The target was a PD-(D/E)XK nuclease domain-containing protein from Succinimonas, possibly a single domain of it.

Target sequence: PVPEKSPEDAEAAREFEEFVKSSIMPGAKDLNTLRGRADLVAINTNPRGPSYIFEFKYKRNAKSRDTTIMRVTKTLYERAVKQLNFYVTDDRLSKVPDLRRYVIMYVYGRFIIKEVLS

Starting minibinder, the first template: MSKIAFLTVYKGDKEIFSAEIEVTNKDGNKEYRIKLSEKAKENKSDEYPLFLKLAIALASIFGFR

Folding the sequences together gives this model.
């Protein structure tokens, strides 16, 4: 499964990536896996330090009658977890000793960030 | 002239960070005012600096879209 991304989401992901590279983790980069593109992978140059993979999901508009933030967030999270589980099987990531996995969701004006524990 | 963003971080089902970020755009300059939850103040996670930076970055990038 390849992640769906609107043009607005893609531009926001690029801006976020630049911020991470410049301000948070040198060496952060966009990683094309054999089976798709992870949104942001930041591999620590210090092998004892944490590394990160982020998957970004965006829900701008829901005018249907089943629009609760809880239901939308659950759906986005489950989709993102499947994508992250798929990406981390890549040989370039499977050898990273402390790879922490996060889903970043922007849902109806709120950011909800969840660490994927397994 | 100003916008408020909310950010919450979970580890599993446990909320470990929460922030309210006010972003004010004044003549092309952005100013940030960040209000942290009591849970954020109680956490001693090594990722606290990361969460704070994420809150600022995400609010700045998405707060005006």
């Amino acid at each position: 499964p390849v992640p769906e991304k609107s043009p607005e989401d893609a531009e926001a992901a690029r801006e976020f990536e630049e911020f991470v590279k410049s301000s948070i983790m040198p060496g952060a980069k966009d990683l094309n896996t054999l089976r798709g593109r992870a949104d942001l992978v930041a591999i620590n140059t210090n092998p004892r330090g944490p590394s990160y993979i982020f998957e970004f999901k965006y829900k701008r508009n829901a005018k249907s009658r089943d629009t609760t933030i809880m239901r939308v967030t659950k759906t986005l999270y489950e989709r993102a977890v499947k994508q992250l589980n798929f990406y981390v099987t890549d040989d370039r990531l499977s050898k990273v000793p402390d790879l922490r996995r996060y889903v970043i969701m922007y849902v109806y004006g709120r950011f909800i960030i969840k660490e994927v524990l397994s | 002239m100003s916008k408020i963003a909310f950010l919450t971080v979970y580890k599993g089902d446990k909320e470990i960070f929460s922030a309210e970020i006010e972003v004010t755009n004044k003549d092309g300059n952005k100013e940030y005012r960040i209000k942290l939850s009591e849970k954020a103040k109680e956490n001693k996670s090594d990722e606290y600096p990361l969460f704070l930076k994420l809150a600022i970055a995400l609010a700045s990038i998405f707060g005006f879209r």

All structures and binding effects described here came from computation, and none was measured.

## Step 1: L7R and E47M

Upon L7R and E47M, the complex was predicted to form far less readily. Binder L7 had rested on target F111 and I113, while binder E47 had formed a salt bridge with target R100 and hydrogen bonds to Y52 and Y102. The variant could not be placed reliably. A charge on a hydrophobic patch, the loss of the carboxylate, or both may have been responsible.

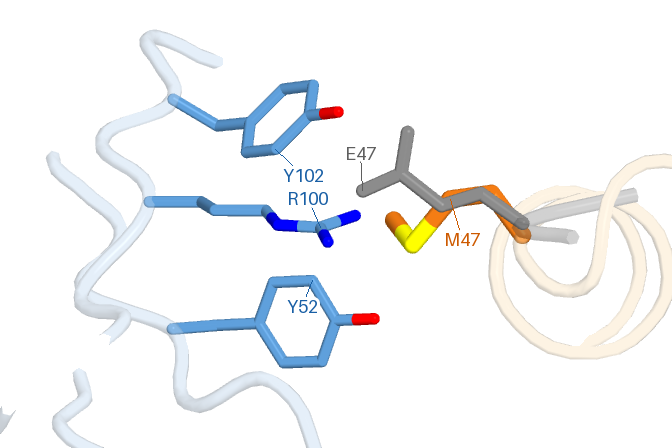
E47M near target Y52, R100 and Y102, with the old side chain gray, the new one orange and target residues blue. Dashes in these pictures mark polar contacts in a single prediction; only those that persist from model to model count as bonds in the text.

## Step 2: F51R

With F51R, the binder was expected to bind less tightly. The helical F51 had packed against target Y102, whereas arginine formed a salt bridge with target E115. Binder G12 and D13 gained polar contacts, but binder F6 left target R110. The new charge pairing apparently did not make up for the lost aromatic ring.

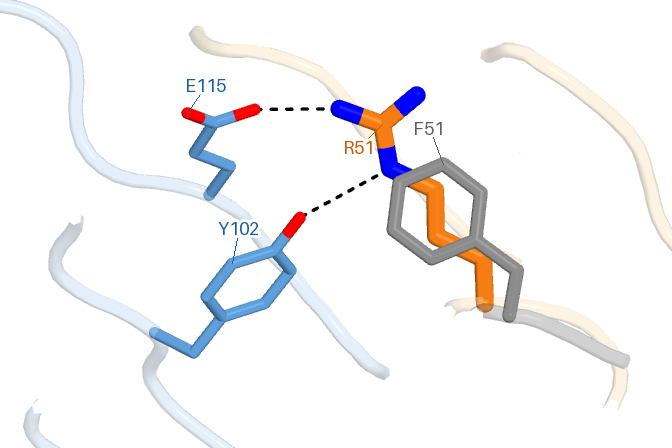
F51R near target Y102 and E115.

## Step 3: T8L and I61F

Under T8L and I61F, the modelled interface became weaker. Binder T8 had joined the target's strand through backbone hydrogen bonds to F111 and I113, and binder I61 had lain against target A12, E15 and F16. The new binding arrangement was uncertain. Leucine favors strands less than threonine does, and phenylalanine may have crowded the target helix.

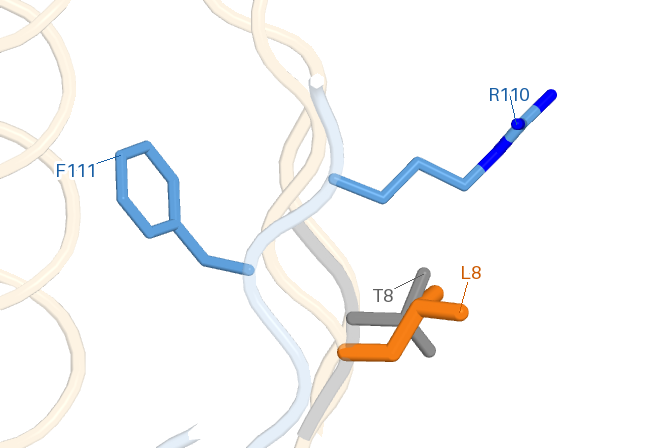
T8L near target R110 and F111.

## Step 4: Y10R

According to the prediction, the Y10R variant bound far worse than the template. Binder Y10 had covered target I112 and K114 while its backbone paired with I113 and E115. No dependable complex emerged with arginine, probably because it removed the ring and brought a positive charge close to target K114.

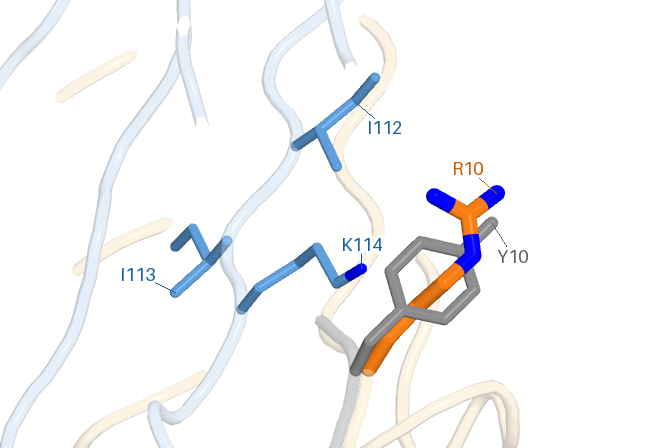
Y10R near target I112, I113 and K114.

## Step 5: V9E and F62R

Upon V9E and F62R, predicted complex formation became much less favorable. Binder V9 had contacted target I113, and binder F62 had sat among target A12, F56, Y106 and F111. Both changes put charges into largely nonpolar surroundings, which plausibly explained why the binder found no well-defined position.

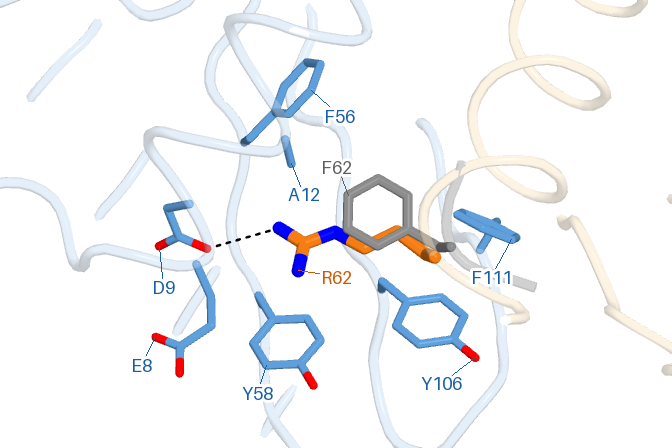
F62R near target A12, F56, Y106 and F111.

## Step 6: V9I

With V9I, the binder was expected to bind about as tightly as before, and the template was retained. Isoleucine, also branched and suited to a strand, kept valine's contact with target I113. Binder R65 came near the like-charged target R60, but the extra methylene at position 9 brought no evident benefit.

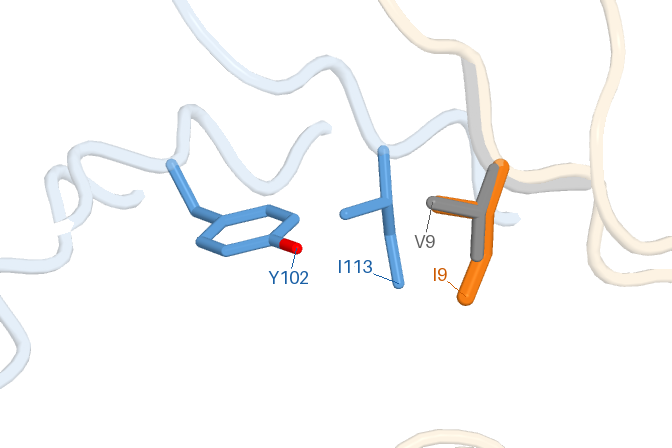
V9I near target Y102 and I113.

## Step 7: D46E and R65I

Under D46E and R65I, the computed interface was essentially neither stronger nor weaker, so neither change was kept. Glutamate preserved the salt bridge from binder loop position 46 to target R100. The terminal R65 had only grazed target E8, E11, A12 and E15, so isoleucine, with no lasting contact, probably gave up little.

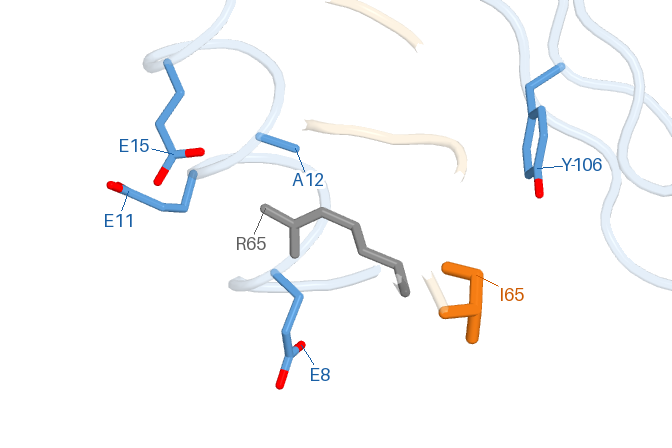
R65I near target E8, E11, A12 and E15.

## Step 8: V9A and L50Q

The variant carrying V9A and L50Q was predicted to bind worse than the template. Alanine scarcely reached target I113, and glutamine kept leucine's contact with target I24 but not with Y52. Binder D46 and E47 also lost polar contacts, although G12 and D13 gained some. Thinner hydrophobic packing at either changed position could have contributed.

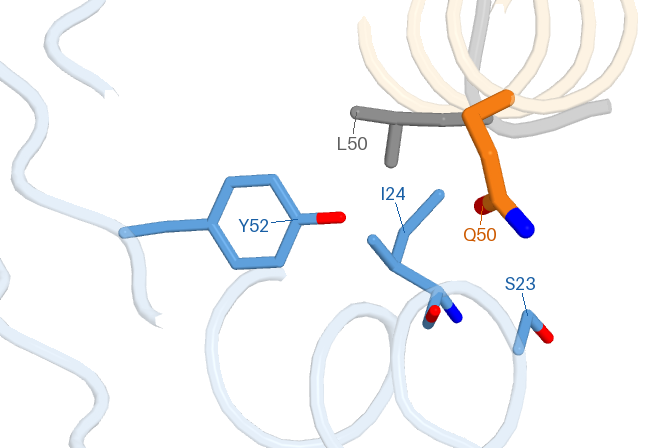
L50Q near target S23, I24 and Y52.

## Step 9: L50Y and R65H

Upon L50Y and R65H, the modelled complex formed far less readily and had no trustworthy geometry. Binder L50 had fitted against target I24 and Y52, where tyrosine may have been too bulky. Since R65 had been marginal and was replaced without evident cost in step 7, position 50 was the likelier cause, though it was not tested alone.

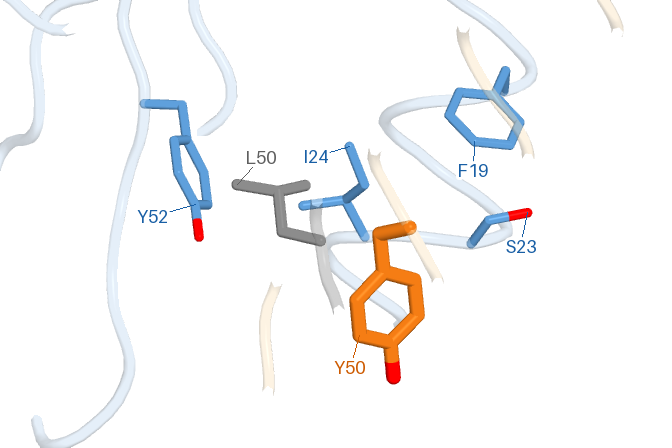
L50Y near target F19, S23, I24 and Y52.

## Step 10: F6H and Y10P

With F6H and Y10P, expected binding was much less tight, and the binder's placement was unresolved. Binder F6 had leaned on target R110 and made a backbone hydrogen bond with F111. Proline lacks an amide hydrogen, so at position 10 it probably disrupted pairing with target I113 and E115, besides removing the ring from I112 and K114.

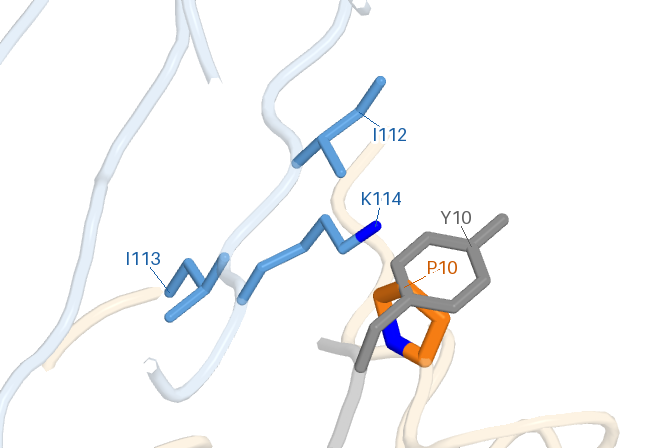
Y10P near target I112, I113 and K114.

## Step 11: K11Y and L54Y

Under K11Y and L54Y, the predicted interface became far weaker. Binder K11 had lain against target E115 at the end of the strand, and binder L54 had met target F16 from the helix. No convincing arrangement was found. A large, hydroxyl-bearing ring at position 54 may have fitted poorly into this hydrophobic surface, but the changes were not separated.

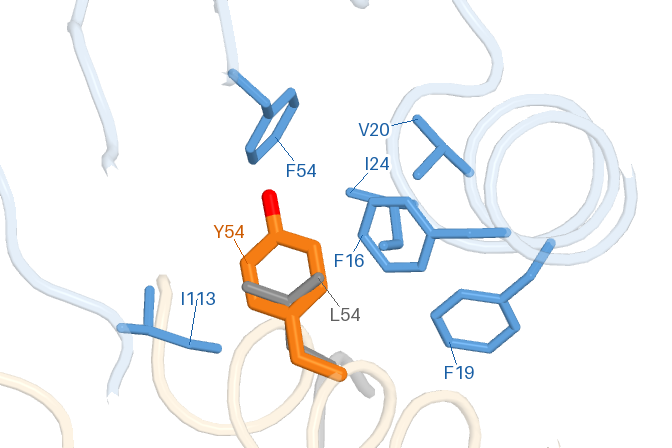
L54Y near target F16, F19, I24 and F54.

## Step 12: A5V

According to the prediction, the A5V variant bound better than the template and therefore replaced it. Binder A5 had hardly reached target F111, whereas valine packed against the ring. The added methyl groups probably extended the hydrophobic contact, and valine's preference for strands may also have helped.

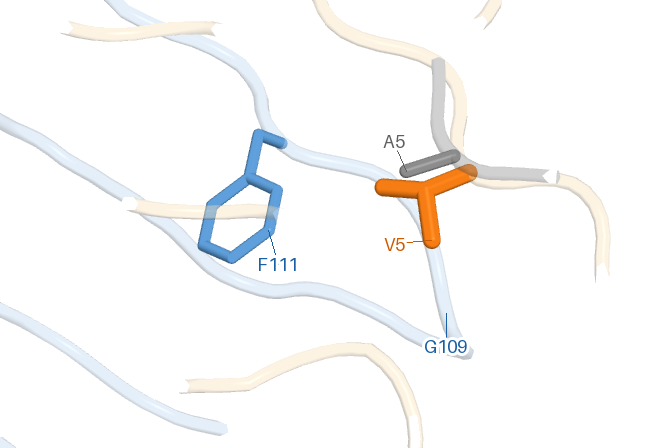
A5V near target G109 and F111.

## Step 13: E47R and F51R

Upon E47R and F51R, the complex was computed to form less readily. Binder R47 made no sustained contact, forfeiting glutamate's bonds to target Y52, R100 and Y102, and binder D46 also lost its salt bridge to R100. Binder R51 again exchanged packing on target Y102 for pairing with E115. Because F51R alone had been unfavorable, the cost of the charge reversal at position 47 remained unclear.

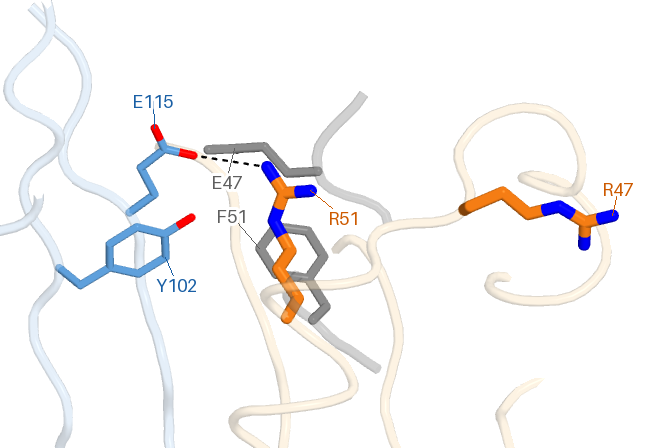
E47R and F51R near target Y102 and E115, with the old binder laid onto the new pose.

## Step 14: F6P and L7V

With F6P and L7V, the binder was expected to bind more tightly, and this variant became the template. Proline retained both the contact with target R110 and the backbone hydrogen bond to F111, which its carbonyl can still accept. Valine stayed on target F111 but no longer reached I113. The contacts did not explain the gain; either change may have stiffened the strand in a suitable shape.

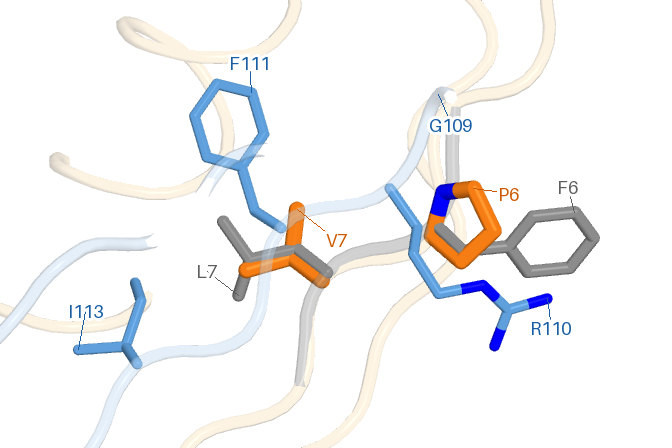
F6P and L7V near target R110, F111 and I113.

## Step 15: F51H and A57G

Under F51H and A57G, the modelled interface became stronger, and both changes were carried forward. Histidine replaced packing against target Y102 with a hydrogen bond, while glycine largely gave up alanine's contacts with target F16 and F19. Binder G12 gained a backbone bond to target E115 and binder L50 reached Y102, although binder E47 lost its bond to Y52. The helix may have settled more favorably, but neither change could be credited alone.

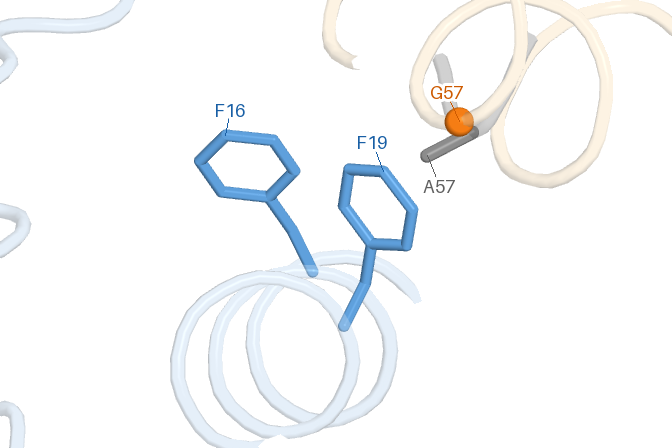
A57G near target F16 and F19.

## Step 16: K11F and F62H

The variant with K11F and F62H was predicted to bind worse than the template. Phenylalanine at position 11 kept lysine's contacts with target E115 and L117. Binder H62 stayed against target A12 and F111 and hydrogen-bonded to Y58, but lost F16, F56 and Y106. This suggested that a smaller, polar ring filled the aromatic pocket less well.

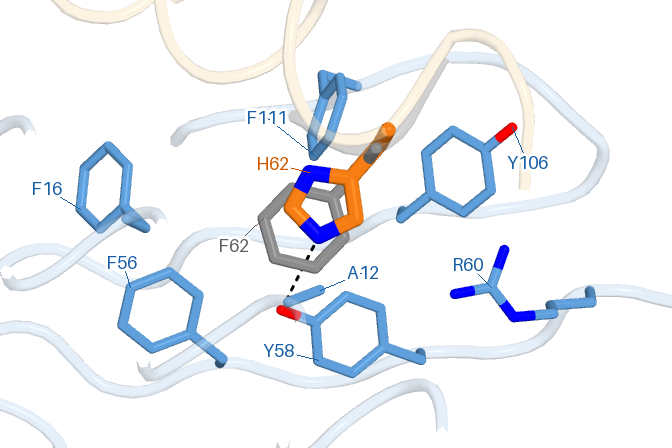
F62H near target F16, F56, Y58, Y106 and F111.

## Step 17: V9R and F62L

Upon V9R and F62L, predicted complex formation was far less favorable, with no reliable structure obtained. Arginine introduced a charge where binder V9 had met target I113. Leucine remained hydrophobic but lacked the ring that binder F62 had set among target F16, F56, Y106 and F111. Either could have accounted for the decline.

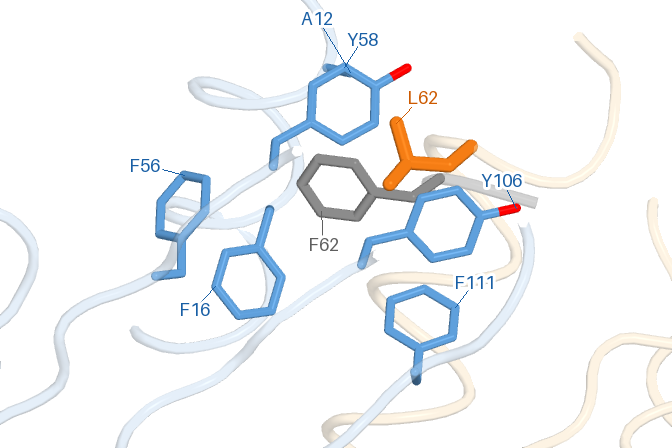
F62L near target F16, F56, Y106 and F111.

## Step 18: Y10F

With Y10F, expected binding was about as tight as before, and the template stood. Phenylalanine reproduced the packing on target I112 and K114 and the backbone bonds to I113 and E115. Taken with step 4, this implied that the ring mattered and the hydroxyl was dispensable.

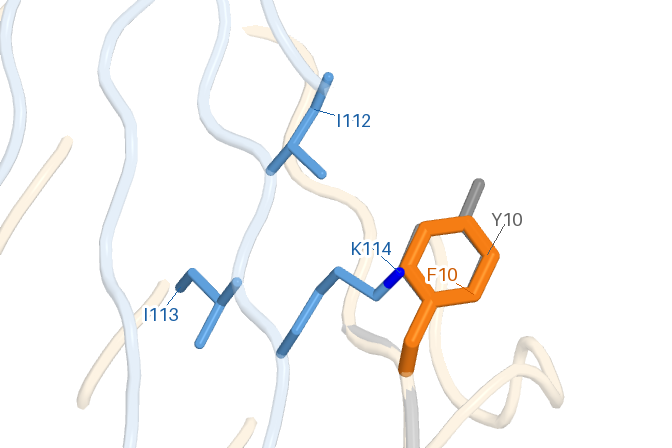
Y10F near target I112, I113 and K114.

## Step 19: K11L and I61V

Under K11L and I61V, the computed interface became weaker. Binder L11 kept target E115 but lost L117, and binder V61 shifted from target E15 and F19 to A12, E15 and F16. Binder H51 gained a hydrogen bond to target E115, while binder E47 lost its hold on R100 and Y102. That rearrangement may have outweighed the gains.

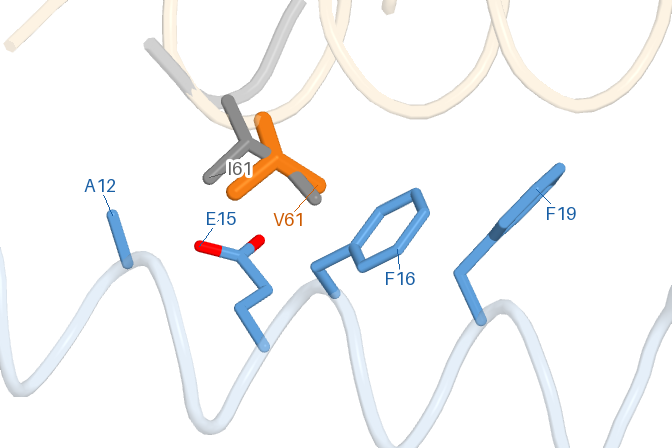
I61V near target A12, E15, F16 and F19.

## Final design and target preferences

The best design, from step 15, combined A5V, F6P, L7V, F51H and A57G and was predicted to bind far better than the starting minibinder.

Final sequence: MSKIVPVTVYKGDKEIFSAEIEVTNKDGNKEYRIKLSEKAKENKSDEYPLHLKLAIGLASIFGFR

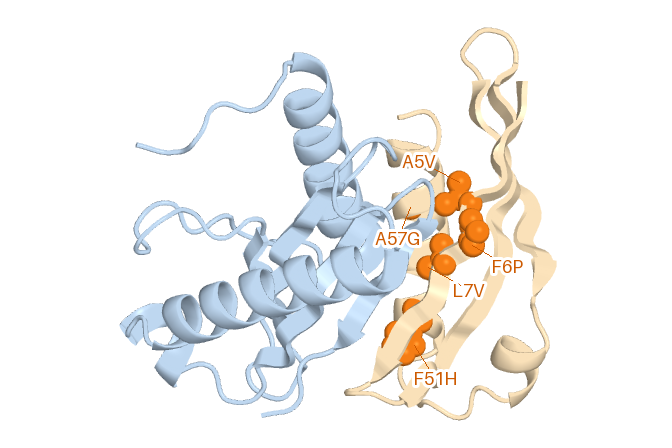
The final complex, with the target pale blue, the binder pale orange and the side chains that differ from the start shown as orange spheres.

The predictions favored a binder strand paired with the target backbone at F111, I113 and E115. Its preferred side chains were branched and hydrophobic at positions 5, 7 and 9, facing target F111 and I113, and aromatic at position 10, over I112 and K114. Proline was accommodated at position 6.

On the binder helix, the favored designs kept L50, L54, L58 and I61 against the hydrophobic surface around target F16, F19 and I24, with F62 in the pocket lined by F56, Y106 and F111. At the rim, they placed an acidic residue at binder position 47 beside target R100 and a neutral ring at position 51 beside Y102.

The predictions argued against charges at binder positions 7, 9, 10 and 62, arginine at 51, proline at 10, tyrosine at 50 or 54, and the loss of E47 or F62. Apart from Y10R and F51R, these cautions rested on paired changes and were correspondingly less certain.